Interviewer: How can an antibody grip a small, largely helical protein whose surface mixes greasy side chains with charged ones? The target is the FAD assembly factor SdhE from Suttonella.

Its sequence: MNPRLKWLCRRGMKELDLLMESYLQQDYPQASKARQVAFEKLLGYQDPLILDLLFGRERDADAEVQALIDILHDYQVAKAGE

The starting antibody Fv: VH: QVQLVQSGAEVKKPGSSVKVSCKASGGSISSHRISWVRQAPGQGLEWMGWIFPAAGTTNYAQKFQGRVIITADESSNTAYMELNSLKSEDTAVYYCAKINAKLPMEGFHLVELYLDIWGQGTMVTVSS VL: DIVLTQTPLSLPVSLGDQASISCRSSQSLLQSNGGDLFHWYLQKPGQSPKLLIYKVSDRFSGVPDRFSGSGSGTDFTLKISRVEAEDLGVYFCSQVGKKLRITFGAGTKLELK

The two are predicted to dock like this:
């Protein structure tokens, strides 16, 4: 696990921290290079934008970033089924 | 608003395969779980499985595991359901439907999950 | 997998009647967040199914207030206070379960006497 990426996942909001760390731990190692680059780009966004994307108030023009938002959204959807 | 338009009716022989398409408009297929549900004549609804294209994941009902393949082509905004080793009892209308998954603004844990948009259905007839 | 049992399977009515349809789940559907992922769909003749009631009791957009849903856990009910001609068709209960697997009841055909 990349220590720099782990540090960047700590946003100071428990819900975002959990989502970002879950992706970094579960999916990032097997992700394509394009998706890894998109995740690093997403980590550079400010939290209000990330929340707007997660709640569907905004969509990102970068298809790889939007795919990641959809995956992170789905982590919470999947929990509803548990 | 997303709309789902399915391919036309098919007549197949036992032992063959069928591949039904489901083309989305008004939104990207990759952002949604696309489910397949069938209905034999005079019978109820039977869930077959879904695909979530953004993650490349699928889930199949146990009854269809090993016979059904659900795929998506993001470039054509189309989902596909392929059913192999057809039998006469596979004669049915096959629907694709979009799963609506909604997080309310006040909480990450309150999710609305239901099938909100359905395709028009594709009749598949399996006869010798 | 969760089994949904609908009763009755056929419900003959006259227009203006009250109608009541039951759905029983083989396991409790009550989630830790206090809700149930339990829904009702209506399939009118020759049409695809359409969502009628979601989360047990919430009417979908455009659904008249003569439709009401109730229940919790294992026992759920759909009621129509005054049946109209456009209400005829097959009603399916449905649930979304573990790993987002979906099941349906066998259906209740609402039809004229």
């Amino acid at each position: 696990m990349n220590p720099r990426l782990k540090w960047l996942c700590r946003r100071g909001m428990k819900e975002l921290d959990l989502l970002m760390e879950s992706y970094l731990q579960q999916d990032y190692p097997q992700a394509s290079k394009a998706r890894q680059v998109a995740f690093e780009k997403l980590l550079g966004y400010q939290d209000p934008l990330i929340l707007d994307l997660l709640f569907g108030r905004e969509r990102d023009a970068d298809a790889e970033v939007q795919a990641l938002i959809d995956i992170l959204h789905d982590y919470q959807v999947a929990k509803a089924g548990e | 608003q997303v709309q789902l338009v399915q391919s036309g009716a098919e007549v197949k022989k036992p032992g063959s395969s069928v591949k039904v398409s489901c083309k989305a408009s008004g939104g990207s297929i990759s952002s949604h779980r696309i489910s397949w549900v069938r209905q034999a004549p005079g019978q109820g609804l039977e869930w077959m499985g879904w695909i979530f294209p953004a993650a490349g994941t699928t889930n199949y009902a146990q009854k269809f595991q090993g016979r059904v393949i659900i795929t998506a082509d993001e470039s054509s905004n189309t989902a596909y359901m392929e059913l192999n080793s057809l039998k006469s009892e596979d004669t049915a209308v096959y629907y694709c439907a979009k799963i609506n998954a909604k997080l309310p603004m006040e909480g990450f844990h309150l999710v609305e999950l239901y099938l909100d948009i359905w395709g028009q259905g594709t009749m598949v007839t399996v006869s010798s | 997998d969760i089994v949904l049992t609908q009763t009755p399977l056929s419900l003959p009515v006259s227009l203006g009647d009250q109608a009541s349809i039951s759905c029983r789940s083989s396991q409790s559907l009550l989630q830790s967040n206090g809700g149930d992922l339990f829904h009702w769909y209506l399939q009118k003749p020759g049409q695809s199914p359409k969502l009628l009631i979601y989360k047990v009791s919430d009417r979908f957009s455009g659904v008249p207030d003569r439709f009401s849903g109730s229940g919790s856990g294992t026992d759920f009910t759909l009621k129509i206070s005054r049946v109209e001609a456009e209400d005829l068709g097959v009603y399916f209960c449905s649930q979304v379960g573990k790993k987002l697997r979906i099941t349906f009841g066998a259906g209740t055909k609402l039809e004229l006497k």

Designer: It has to cover nonpolar surface without stranding charges away from water. All structures and binding effects here come from computation, with no laboratory measurement behind them. H: and L: mark the antibody's heavy and light chains, numbered sequentially, and target residues have no prefix. The parent is the best design so far.

Interviewer: What does H:S31T + H:A54S + L:L100E do?

Designer: The start has no reliably modelled pose, so the old residues have no contacts to describe. The variant scores below it and is just as uncertainly placed, leaving no structural explanation.

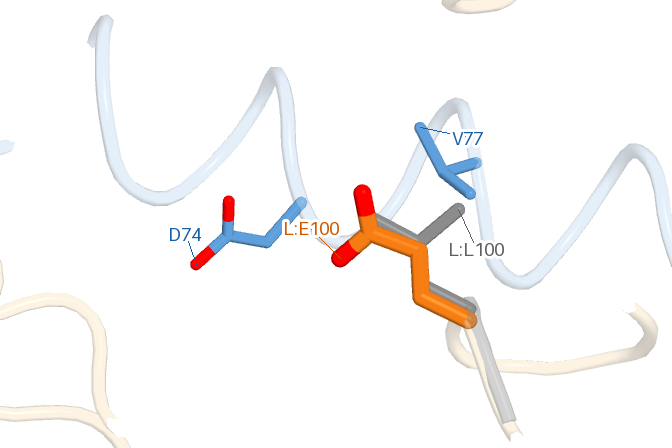
L:L100E near D74 and V77, with the old binder laid onto the new pose, the old side chain gray, the new one orange and target residues blue. Each close-up shows one of several predicted models, with close polar atoms joined by dashes; the text follows the consensus of the predictions, so the two can differ.

Interviewer: And H:A55L, in CDR-H2?

Designer: This alanine has no known partner either. The mutation is predicted to improve binding and is carried forward. A defined pose appears, with the leucine against D27 and I71. Its longer nonpolar side chain probably reaches surface that alanine cannot.

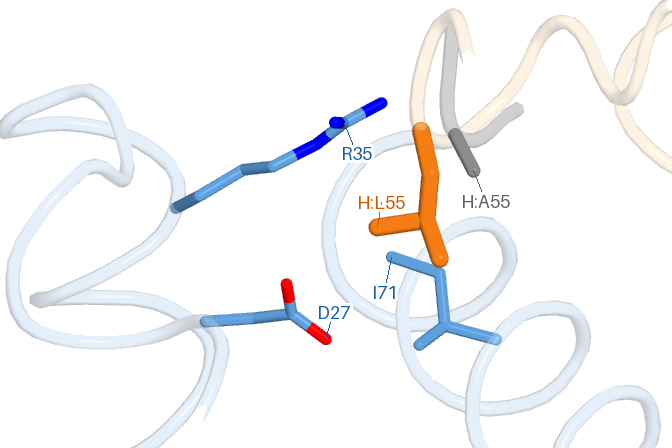
H:A55L with D27, R35 and I71.

Interviewer: What about the same substitution in CDR-H3, H:A101L?

Designer: The alanine rests against V77. Leucine scores far below the parent, and the pose becomes uncertain. There may be room for little more than a methyl group.

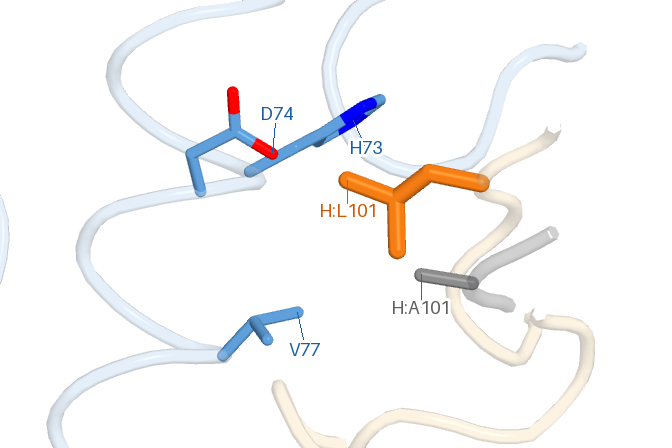
H:A101L with H73, D74 and V77.

Interviewer: How does H:L55P + H:F108R + L:L100F fare?

Designer: H:L55 meets D27 and I71, and L:L100 covers V77, A80 and G81. H:F108 nestles among M13, E15, L19, L51, L54, F55 and Q76, and its backbone hydrogen-bonds to Q76. The combination is predicted to impair binding severely, leaving no dependable pose. A charge in that mostly nonpolar pocket is a plausible cause, though any of the mutations could contribute.

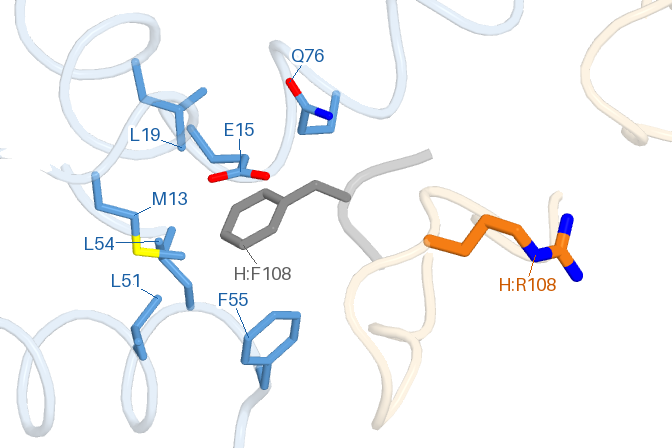
H:F108R laid onto the earlier pose, with M13, E15, L19, L51, L54, F55 and Q76.

Interviewer: Take H:S30N + H:M105V + L:Q31F.

Designer: H:S30 has no lasting contact, H:M105 grazes F55, and L:Q31 brushes A80. The variant scores far below the parent and cannot be placed with confidence. Such light contacts do not explain the drop.

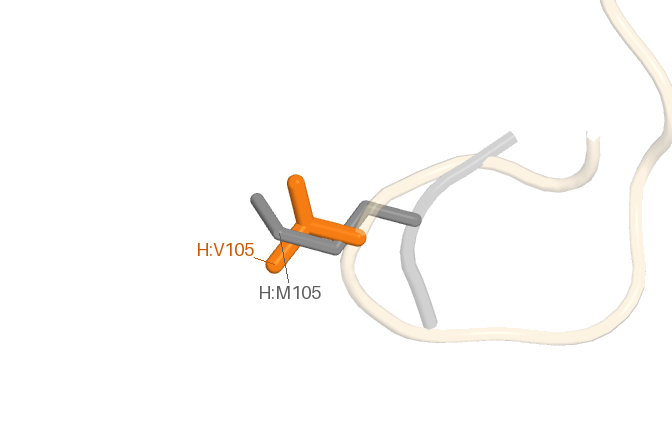
H:M105V, with no target residue close enough to draw.

Interviewer: What happens with H:F52Y + H:F108W + L:L100M?

Designer: H:F52 lies against I71 and D74, H:F108 fills its pocket, and L:L100 covers the V77 patch. Predicted binding is greatly impaired, and the pose is lost. These swaps broadly keep each residue's character, so exact shape may matter at one or more of the sites.

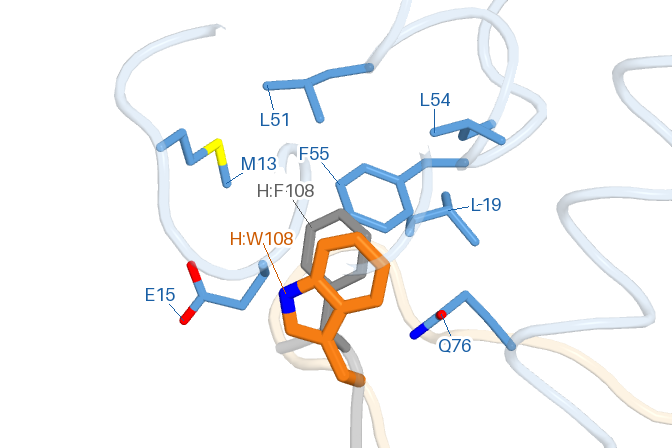
H:F108W with M13, E15, L19, L51, L54, F55 and Q76.

Interviewer: And H:F52L + H:A54S + H:E106G?

Designer: H:F52 and H:A54 both touch I71, the backbone of H:A54 hydrogen-bonds to R35, and H:E106 skims F55. This scores far below the parent, with no trustworthy pose. Weaker packing on I71 or a floppier CDR-H3 could be responsible.

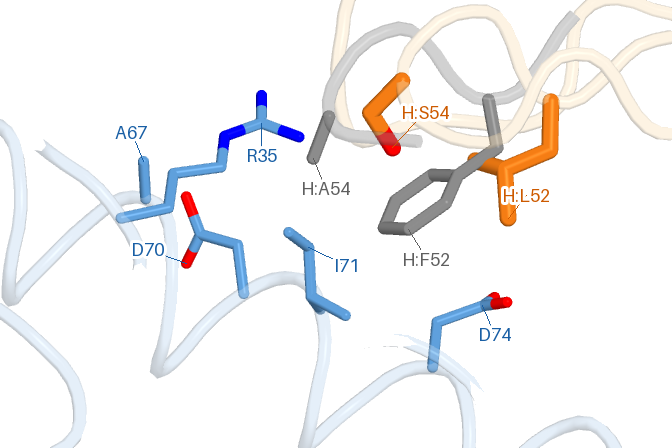
H:F52L and H:A54S with R35, A67, D70, I71 and D74.

Interviewer: What of H:R33Y + H:L113K + L:L100K?

Designer: H:R33 forms a salt bridge with D74, and both leucines lean on V77. The variant is predicted to impair binding sharply, and no clear pose survives. Removing a charge pair while putting lysines beside a valine could be costly on both counts.

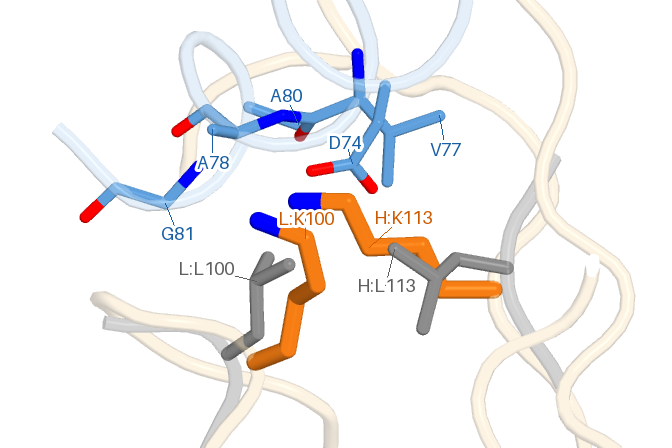
L:L100K and H:L113K laid onto the earlier pose, with D74, V77, A78, A80 and G81.

Interviewer: How about H:P53A + H:M105E + H:L110V?

Designer: H:P53 and H:L110 make no consistent contact, while H:M105 only grazes F55. The variant scores above the parent and replaces it. H:A53 and H:V110 stay clear of the target, and H:E105 lightly touches F55 and R57. Glutamate near arginine may help, but no mutation is isolated. The gain comes despite H:E74 losing a salt bridge with R35 and H:F108 losing touch with L54.

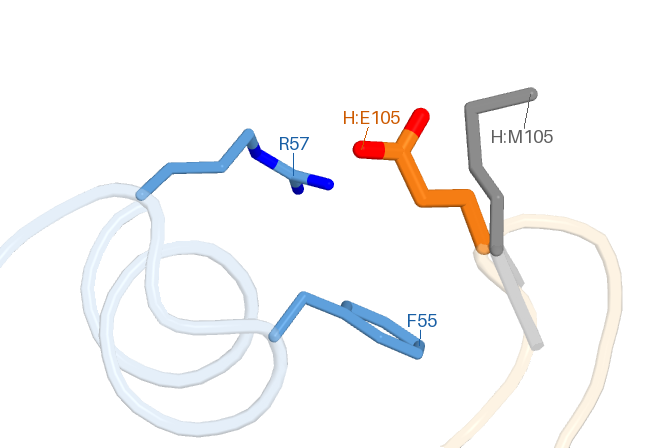
H:M105E with F55 and R57.

Interviewer: What does H:A101T do to that parent?

Designer: The alanine still sits on V77. Threonine is predicted to impair binding heavily. It keeps that contact and adds a backbone hydrogen bond to H73, but L:L100 loses A80. Together with the leucine result, this suggests that extra bulk disturbs a close fit.

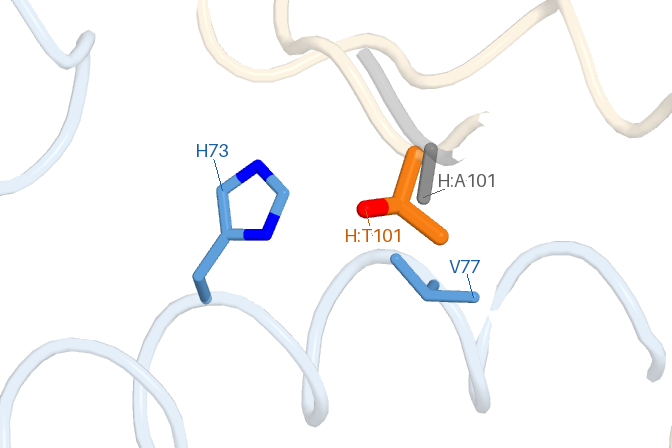
H:A101T with H73 and V77.

Interviewer: And H:A101G + H:E105R + H:F108M?

Designer: H:A101 touches V77, H:E105 brushes F55 and R57, and H:F108 occupies the pocket by M13 and L19. The variant scores far below the parent and has no convincing pose. Losing a methyl, putting positive charge near R57 and giving up the aromatic ring are all candidate causes.

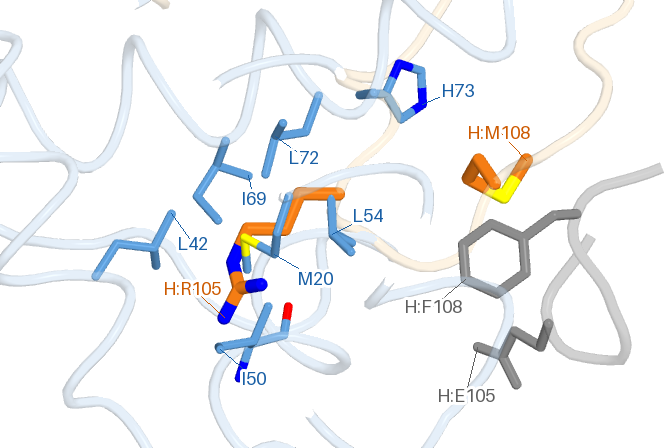
H:F108M and H:E105R laid onto the earlier pose, with M20, L42, I50, L54, I69, L72 and H73.

Interviewer: Consider H:F108T + L:L37I + L:K99S.

Designer: H:F108 is in its pocket, L:L37 skims A80, and L:K99 shares a backbone-to-backbone hydrogen bond with G81. Predicted binding is badly impaired, and the placement becomes unreliable. Threonine is probably too small for the pocket, although the light-chain mutations may also matter.

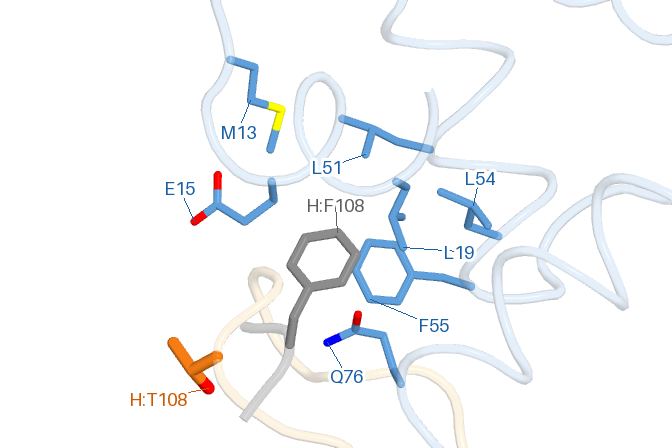
H:F108T laid onto the earlier pose, with M13, E15, L19, L51, L54, F55 and Q76.

Interviewer: What comes of H:P104S + H:G107E + L:Q31H?

Designer: H:P104 and H:G107 make glancing contact with F55, as L:Q31 does with A80. The variant scores far above the parent and takes its place. H:S104 and L:H31 keep those faint contacts, and H:E107 has no regular partner. Nearby, H:E105 now packs against F55 and H:V110 against A80. CDR-H3 may be settling into a better shape, but the credit belongs to the set.

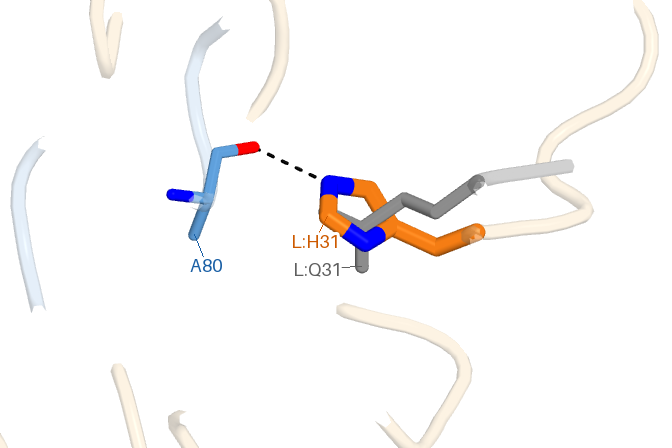
L:Q31H with A80.

Interviewer: What about H:F52Y alone?

Designer: The phenylalanine now lies across D70, I71 and D74. Tyrosine is predicted to impair binding. It hydrogen-bonds to the backbone of D70 and still meets D74, but leaves I71, while H:S31 loses a hydrogen bond to R59. Accommodating the hydroxyl seems to shift the ring off its nonpolar partner.

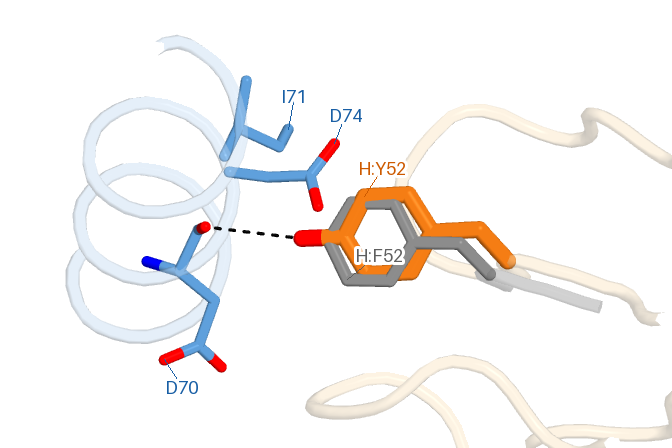
H:F52Y with D70, I71 and D74.

Interviewer: And H:F52P?

Designer: Replacing the same ring on D70, I71 and D74, proline scores far below the parent. It only grazes D74 and A78. H:S31 loses its hydrogen bonds to R59 and D70, and H:A54 its backbone bond to R35. The ring probably helps hold these neighbors in position, and proline may also distort the backbone.

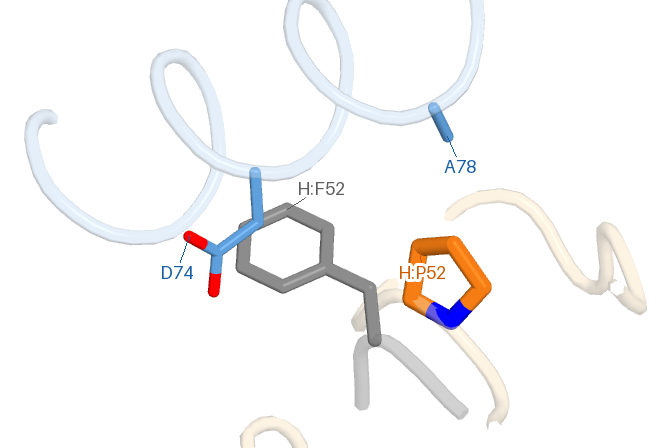
H:F52P with D74 and A78, the old binder laid onto the new pose.

Interviewer: Which design comes out best?

Designer: The one carrying H:P53A + H:A55L + H:P104S + H:M105E + H:L110V + H:G107E + L:Q31H. It scores far above the start and has a confidently predicted interface.

Its sequence: VH: QVQLVQSGAEVKKPGSSVKVSCKASGGSISSHRISWVRQAPGQGLEWMGWIFAALGTTNYAQKFQGRVIITADESSNTAYMELNSLKSEDTAVYYCAKINAKLSEEEFHVVELYLDIWGQGTMVTVSS VL: DIVLTQTPLSLPVSLGDQASISCRSSQSLLHSNGGDLFHWYLQKPGQSPKLLIYKVSDRFSGVPDRFSGSGSGTDFTLKISRVEAEDLGVYFCSQVGKKLRITFGAGTKLELK

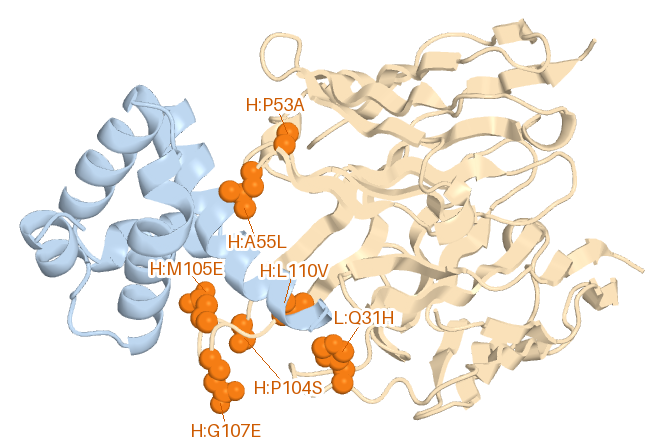
The final complex, with the target pale blue, the binder pale orange and side chains that differ from the start as orange spheres.

Interviewer: So what does this target want from a binder?

Designer: The predictions favor closely fitted nonpolar side chains. Phenylalanine at H:108 fills the pocket lined by M13, L19, L51 and F55, though its replacements all come with other mutations. Phenylalanine at H:52 and leucine at H:55 cover I71. Alanine at H:101, valine at H:110 and leucine at L:100 gather around V77, and H:L103 meets F55, H73 and Q76.

Polar partners complete the modelled interface: H:R33 pairs with D74, H:E105 with R57, and H:S31 with R59 and D70. Backbone hydrogen bonds tie H:A54 to R35, H:F108 to Q76 and L:K99 to G81.

The predictions argue against enlarging H:A101 or replacing H:F52, and less directly against putting charges on the nonpolar patches. At both H:101 and H:52, an added hydrogen bond appears not to make up for disturbed packing.